Engineer: A tryptophan sits on a helix in our target site, next to a loop. The target is an RNA polymerase sigma-70 region 2 domain-containing protein from unclassified Gemmatimonadota, possibly just one domain of it.

Its sequence is: MRTSEPCDTAGNPEVPDASLVARIATKRDRQALDLLYRRHGGALYDVALGIVPDPVEARRSVAWVFRQAWRTPALFGSTLVPVSAWLVELTRTDACARARNHRSNGNGQIRQAETSRDGVAQRRRAEP

The starting minibinder, 63 residues long, is: SWFRRYLEAFRRLALSLFSSEEREALERAIEEVESRGSDSEEDLQKVADVFARLAREKRLRRQ

Predicted structure:
């Protein structure tokens, strides 16, 4: 425990998101990307899942957003808007696009819902 | 498309941050790149620059 003057254990500041984006942009710093993901990934997943209620697609949306942060970090580092706001809005727009595709394809899957009713029986009965 | 997703993100952020009058410059910039059928990162950066200018102007009002 550092007991120096102003911040005992609770006041340790975290690296700002903008600094992480700048490290990606200037140094291709993979650890900065990993930190951004650890910091925001769960919240972005929740945002995506609220729009496309499919865990696989929600995870893909979050992955896509972090690929964009890696590929074009300059768009995330436009200096006067929080990086988290960019992450959220890109996640929303990607998840909306995925949900639109799901609705188009999901109508075909309704016919398989009767087969999935057989799959509802799978709740405790494995097929050995 | 990835390009359209970025443009939509700009629009959504602008709705939360700016009045309709303030958003006019951003909407013109987006419409310009859309009318050309652009999908270049350079054109996205131009839209981002307009957005950053609006955000800076909004921030300075607090000083």
């Amino acid at each position: 425990m550092r007991t120096s003057e102003p911040c005992d254990t609770a006041g340790n500041p975290e690296v700002p998101d903008a600094s992480l984006v700048a490290r990606i942009a200037t140094k291709r710093d993979r650890q900065a990307l990993d930190l951004l993901y650890r910091r925001h990934g769960g919240a972005l997943y929740d945002v995506a899942l609220g729009i496309v209620p499919d865990p696989v697609e929600a995870r893909r949306s979050v992955a896509w957003v972090f690929r964009q942060a890696w590929r074009t970090p300059a768009l995330f580092g436009s200096t006067l808007v929080p990086v988290s706001a960019w992450l959220v809005e890109l996640t929303r727009t990607d998840a909306c696009a995925r949900a639109r595709n799901h609705r188009s394809n999901g109508n075909g899957q309704i016919r398989q819902a009767e087969t999935s009713r057989d799959g509802v029986a799978q709740r405790r009965r494995a097929e050995p | 498309s990835w390009f359209r997703r970025y443009l939509e993100a700009f629009r959504r952020l602008a709705l939360s941050l700016f009045s309709s009058e303030e958003r006019e410059a951003l909407e013109r910039a987006i419409e310009e790149v859309e009318s050309r059928g652009s999908d270049s990162e350079e054109d996205l950066q131009k839209v981002a620059d307009v957005f950053a200018r609006l955000a800076r102007e909004k921030r300075l009002r607090r000083q």

Analyst: That tryptophan is target W86. Every structure and binding effect I describe is a prediction, with no measurement behind it. Each mutant is compared with the parent sequence, meaning the best design so far.

Engineer: What does R12E+A52V do, in binder helices 1 and 3?

Analyst: It underperforms in silico and is dropped. The edits reverse a charge and enlarge a small side chain, but neither design can be placed reliably on the target, so contacts offer no explanation.

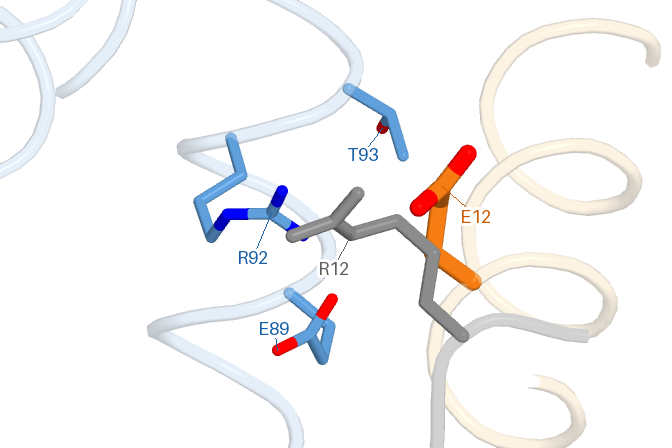
Binder edit R12E near target E89, R92 and T93, with the old side chain gray, the new one orange and target residues blue. In every panel, a dashed line is a polar contact in that particular model; the text follows the consensus of the predictions, so the two can differ.

Engineer: How about A48K+A55D, both in helix 3?

Analyst: That mutant scores above the parent sequence, and both edits carry forward. A credible pose now appears. Binder K48 hydrogen-bonds to the backbone of target A74 and G77 and lies against L75 and W86. Binder D55 hydrogen-bonds to target S78 and the L80 backbone. Alanine side chains cannot make such bonds, so the pair probably anchors the loop, though neither edit can be credited alone.

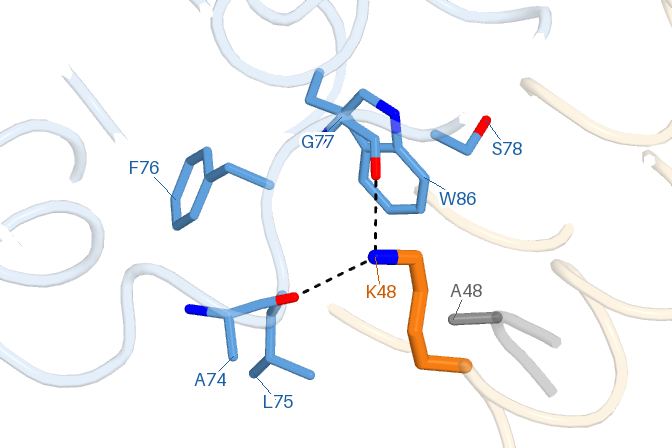
Binder edit A48K with target A74, L75, G77 and W86.

Engineer: And A9V+Q45L, in helices 1 and 3?

Analyst: It outperforms in silico and becomes the parent sequence. Binder V9 keeps alanine's contacts with target E89 and L90 and adds W86. Where binder Q45 only grazes target L75, leucine rests against both T72 and L75. Binder E41 also gains a hydrogen bond to target T72 as binder Y6 loses one. Better nonpolar packing plausibly explains the joint gain.

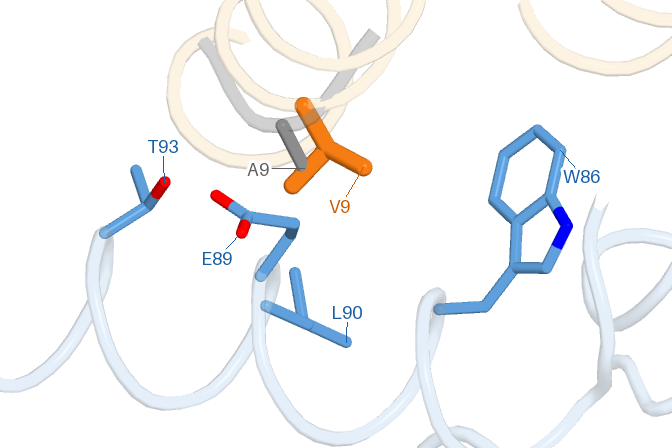
Binder edit A9V with target W86, E89, L90 and T93.

Engineer: What happens with E41D+D55S in helix 3?

Analyst: It scores below the parent sequence, which stays. Binder D41 preserves glutamate's salt bridge to target R71 and hydrogen bond to T72. Binder S55 touches target L80 but gives up aspartate's hydrogen bonds to S78 and the backbone of T79 and L80. That loss is the likelier cause, though the edits are not separated.

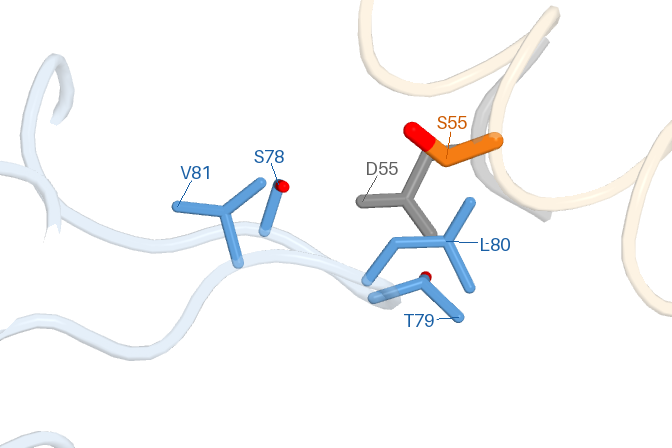
Binder edit D55S beside target S78, T79, L80 and V81.

Engineer: What about F10M alone, in helix 1?

Analyst: This one outperforms in silico and is kept. Binder F10 leans on target W86, whereas methionine has no consistent target contact here, so its own contacts don't explain the gain. Meanwhile, binder W2 picks up target Q68, F76 and L90, while binder E8 and L13 lose some packing. Perhaps the flexible side chain lets the helix settle differently.

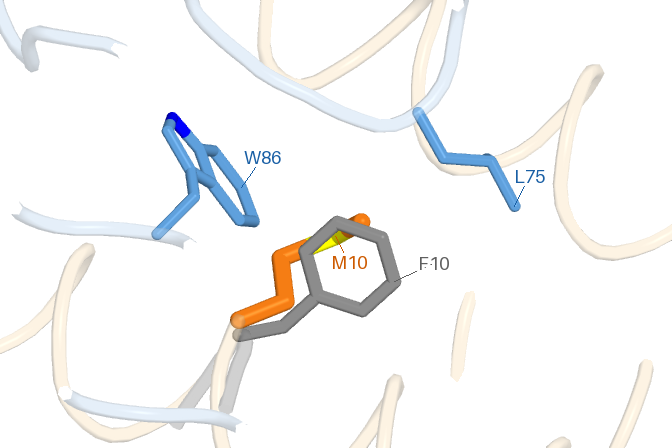
Binder edit F10M near target L75 and W86.

Engineer: How does E41W+L45Q fare, in helix 3?

Analyst: It scores far below the parent sequence and is discarded. Binder W41 touches target T72 but loses glutamate's hydrogen bond there and its salt bridge to R71. Binder Q45 merely skims target A74 and L75, replacing leucine's packing against T72 and L75. Both the lost charge pairing and the lost nonpolar contact could matter.

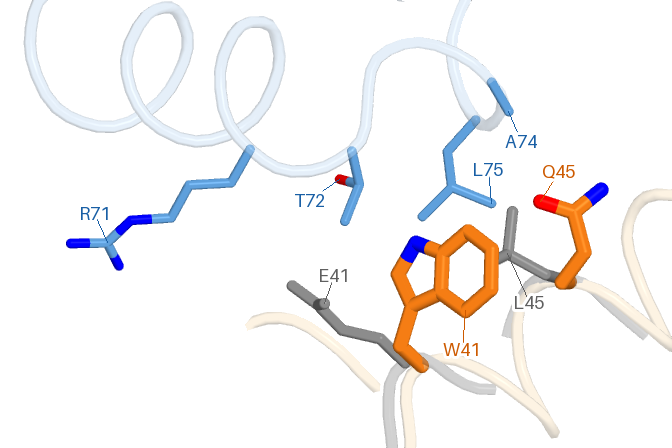
Binder edits E41W+L45Q with target R71, T72, A74 and L75.

Engineer: And D55Q, farther along that helix?

Analyst: It underperforms by a wide margin in silico, so aspartate stays. Binder Q55 still hydrogen-bonds to target S78 and the L80 backbone, but loses T79, and binder F51 comes away from target S78. I infer that a short, charged carboxylate fits this loop's backbone amides better than a longer, neutral side chain.

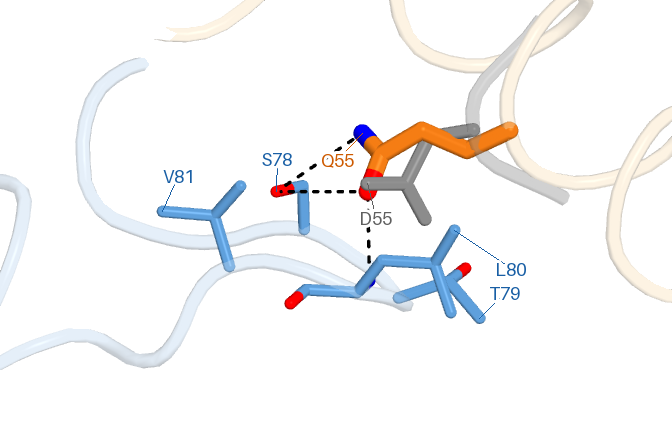
Binder edit D55Q beside target S78, T79, L80 and V81.

Engineer: What comes of E41D+F51S, also in helix 3?

Analyst: The mutant scores below the parent sequence and is set aside. Binder D41 again holds target R71 and T72, but serine loses the binder F51 ring's contacts with target S78, V81 and W86. Binder K48 and D55 also shed hydrogen bonds, although R59 gains one to target T79. The ring may support its neighbors, but a cost from E41D remains possible.

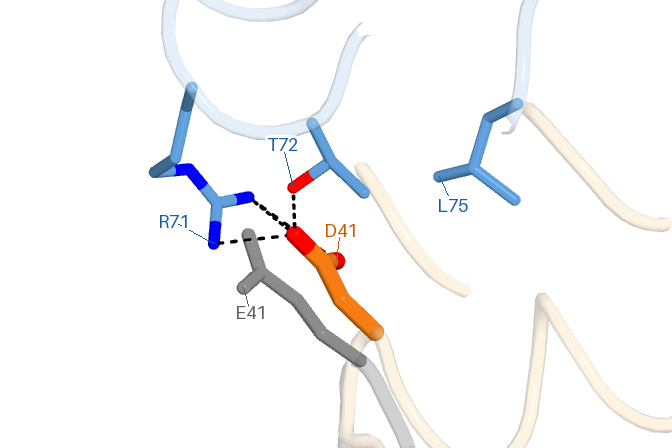
Binder edit E41D with target R71, T72 and L75.

Engineer: What does W2I do, at the start of helix 1?

Analyst: It scores about level with the parent sequence, so tryptophan remains. Isoleucine keeps the contacts with target W64, Q68, L75 and L90, missing only F76. A smaller hydrophobic side chain apparently serves about as well here.

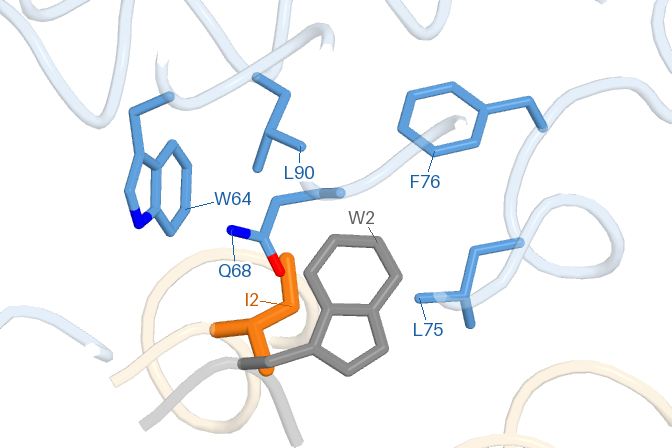
Binder edit W2I with target W64, Q68, L75, F76 and L90.

Engineer: And L44A+R62P, toward opposite ends of helix 3?

Analyst: That pair underperforms in silico and is not kept. Binder A44 still touches target L75, as leucine does, while P62 loses arginine's faint contact with target L80. Binder W2 also loses target F76 and L90. Reduced nonpolar bulk or proline's disruption of the helix could be responsible; the contacts don't settle it.

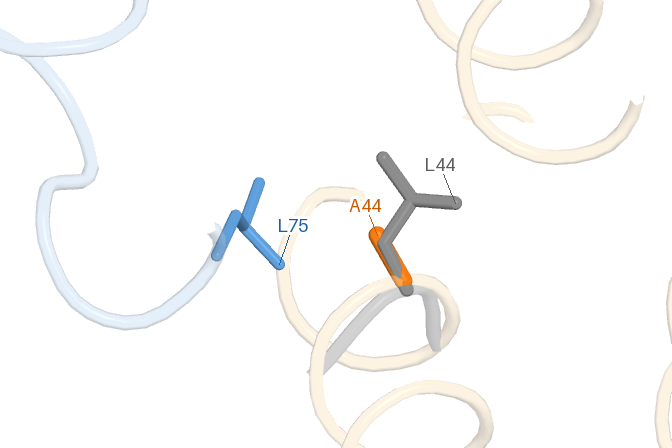
Binder edit L44A beside target L75.

Engineer: How about L13M+L45Q, in helices 1 and 3?

Analyst: It scores far below the parent sequence, and neither edit survives. Binder M13 adds target A85 and E89 to leucine's contacts with V81 and W86. However, binder Q45 again trades leucine's packing for a glancing touch, and binder E41 loses its hydrogen bond to target T72. L45Q now features in two large drops, which casts suspicion on it without isolating it.

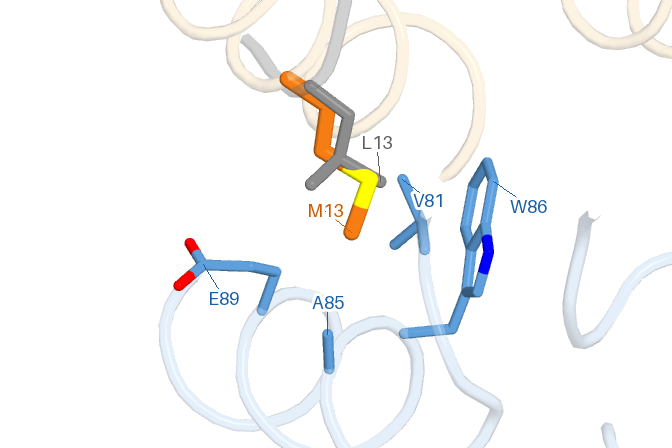
Binder edit L13M with target V81, A85, W86 and E89.

Engineer: What happens with Y6T in helix 1?

Analyst: In silico it underperforms, leaving the parent sequence unchanged. Threonine retains contact with target L75 and L90 but lacks tyrosine's reach to W86 and its hydrogen bond to the L75 backbone. It is probably too short for this position.

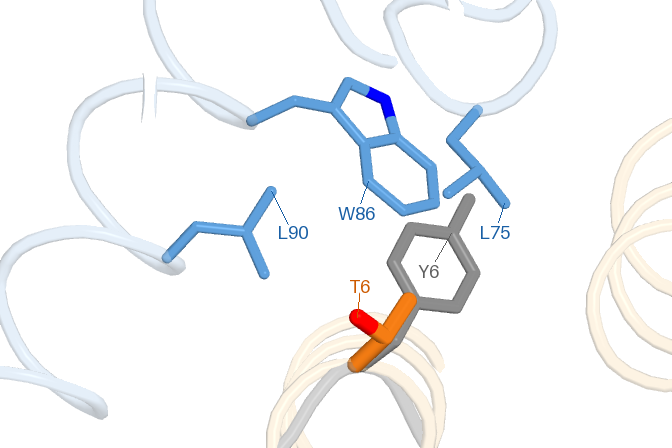
Binder edit Y6T with target L75, W86 and L90.

Engineer: And W2E+D55F, in helices 1 and 3?

Analyst: It underperforms heavily in silico and is dropped. In the parent sequence, binder W2 covers a largely nonpolar patch and D55 hydrogen-bonds to the target loop. The mutant has no dependable pose, so I can only infer that a charge suits that patch poorly, or that phenylalanine cannot replace the loop bonds.

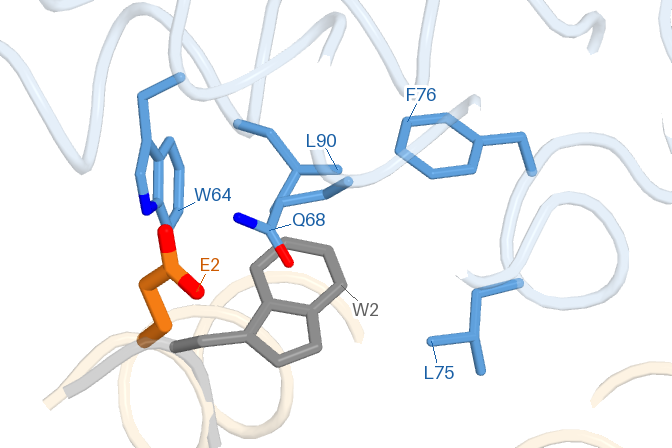
Binder edit W2E, laid onto the earlier design's pose, with target W64, Q68, L75, F76 and L90.

Engineer: How does V9I fare, in helix 1?

Analyst: It scores far below the parent sequence, so valine stays. Both side chains touch target W86, E89 and L90, but binder R12 loses its hydrogen bond to target T93, and binder W2 loses target F76. The space seems tight enough that one extra carbon may displace the helix.

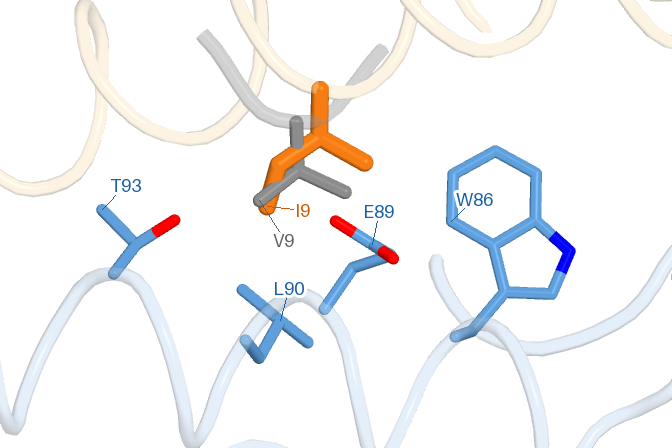
Binder edit V9I with target W86, E89, L90 and T93.

Engineer: What about Y6H, in the same helix?

Analyst: It scores above the parent sequence and replaces it. Histidine gives up tyrosine's contact with target W86 and bond to the L75 backbone, but hydrogen-bonds to Q68 while still touching L75 and L90. Binder K48 now bonds to that backbone, and binder W2 loses several contacts. A compact polar ring may fit better than tyrosine while offering reach that threonine lacks.

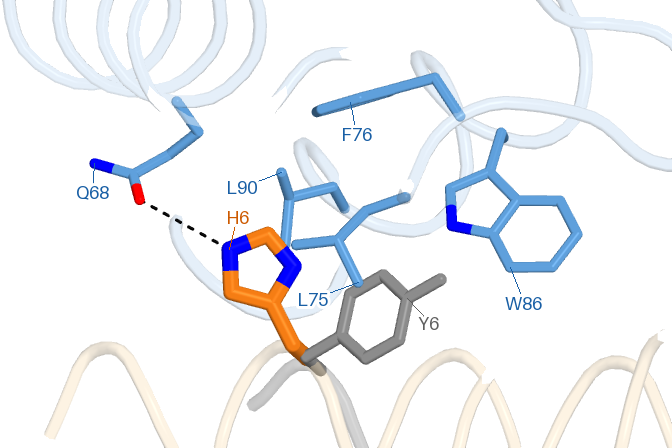
Binder edit Y6H with target Q68, L75, W86 and L90.

Engineer: And L45E+K48R, in helix 3?

Analyst: The mutant underperforms greatly in silico and is not adopted. Binder E45 loses leucine's contacts with target T72, A74 and L75. Binder R48 keeps lysine's backbone hydrogen bonds but leaves target W86, and binder E41 loses its bond to target T72. This fits a preference for leucine at binder position 45, though arginine may share the blame.

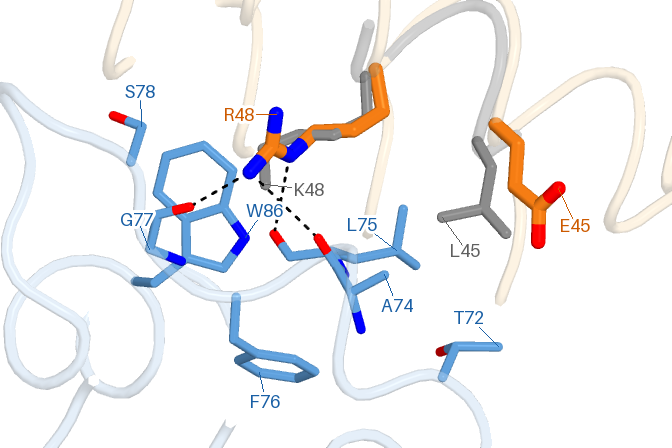
Binder edits L45E+K48R with target T72, A74, L75, G77 and W86.

Engineer: Which design is best overall?

Analyst: The one carrying Y6H+A9V+F10M+Q45L+A48K+A55D, which scores far above the start and has a confidently predicted interface.

Its sequence is: SWFRRHLEVMRRLALSLFSSEEREALERAIEEVESRGSDSEEDLLKVKDVFARLDREKRLRRQ

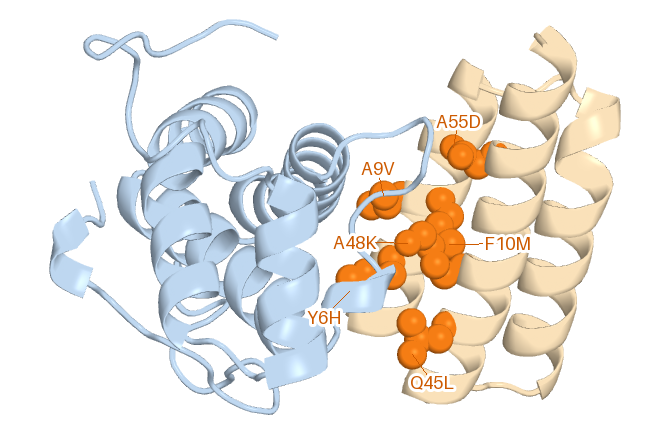
The whole final complex, with the target pale blue, the binder pale orange and side chains that differ from the start as orange spheres.

Engineer: So what does this target want from a binder?

Analyst: The predictions favor nonpolar packing around target W86 and L75, bordered by hydrogen bonds. Binder V9, M10, L13 and F51 meet target W86 in the final model, while binder L44 and L45 cover target L75. For the target loop, they favor aspartate at binder position 55 to accept hydrogen bonds and lysine at 48 to donate them. Histidine at binder position 6 suits target Q68. Binder R5, R12 and E41 form salt bridges with target D94, E89 and R71, respectively, though none is tested alone.

They most clearly disfavor isoleucine at binder position 9, glutamine at 55 and, less strongly, threonine at 6. Paired edits also suggest avoiding polar or charged side chains at 45 and loss of the ring at 51.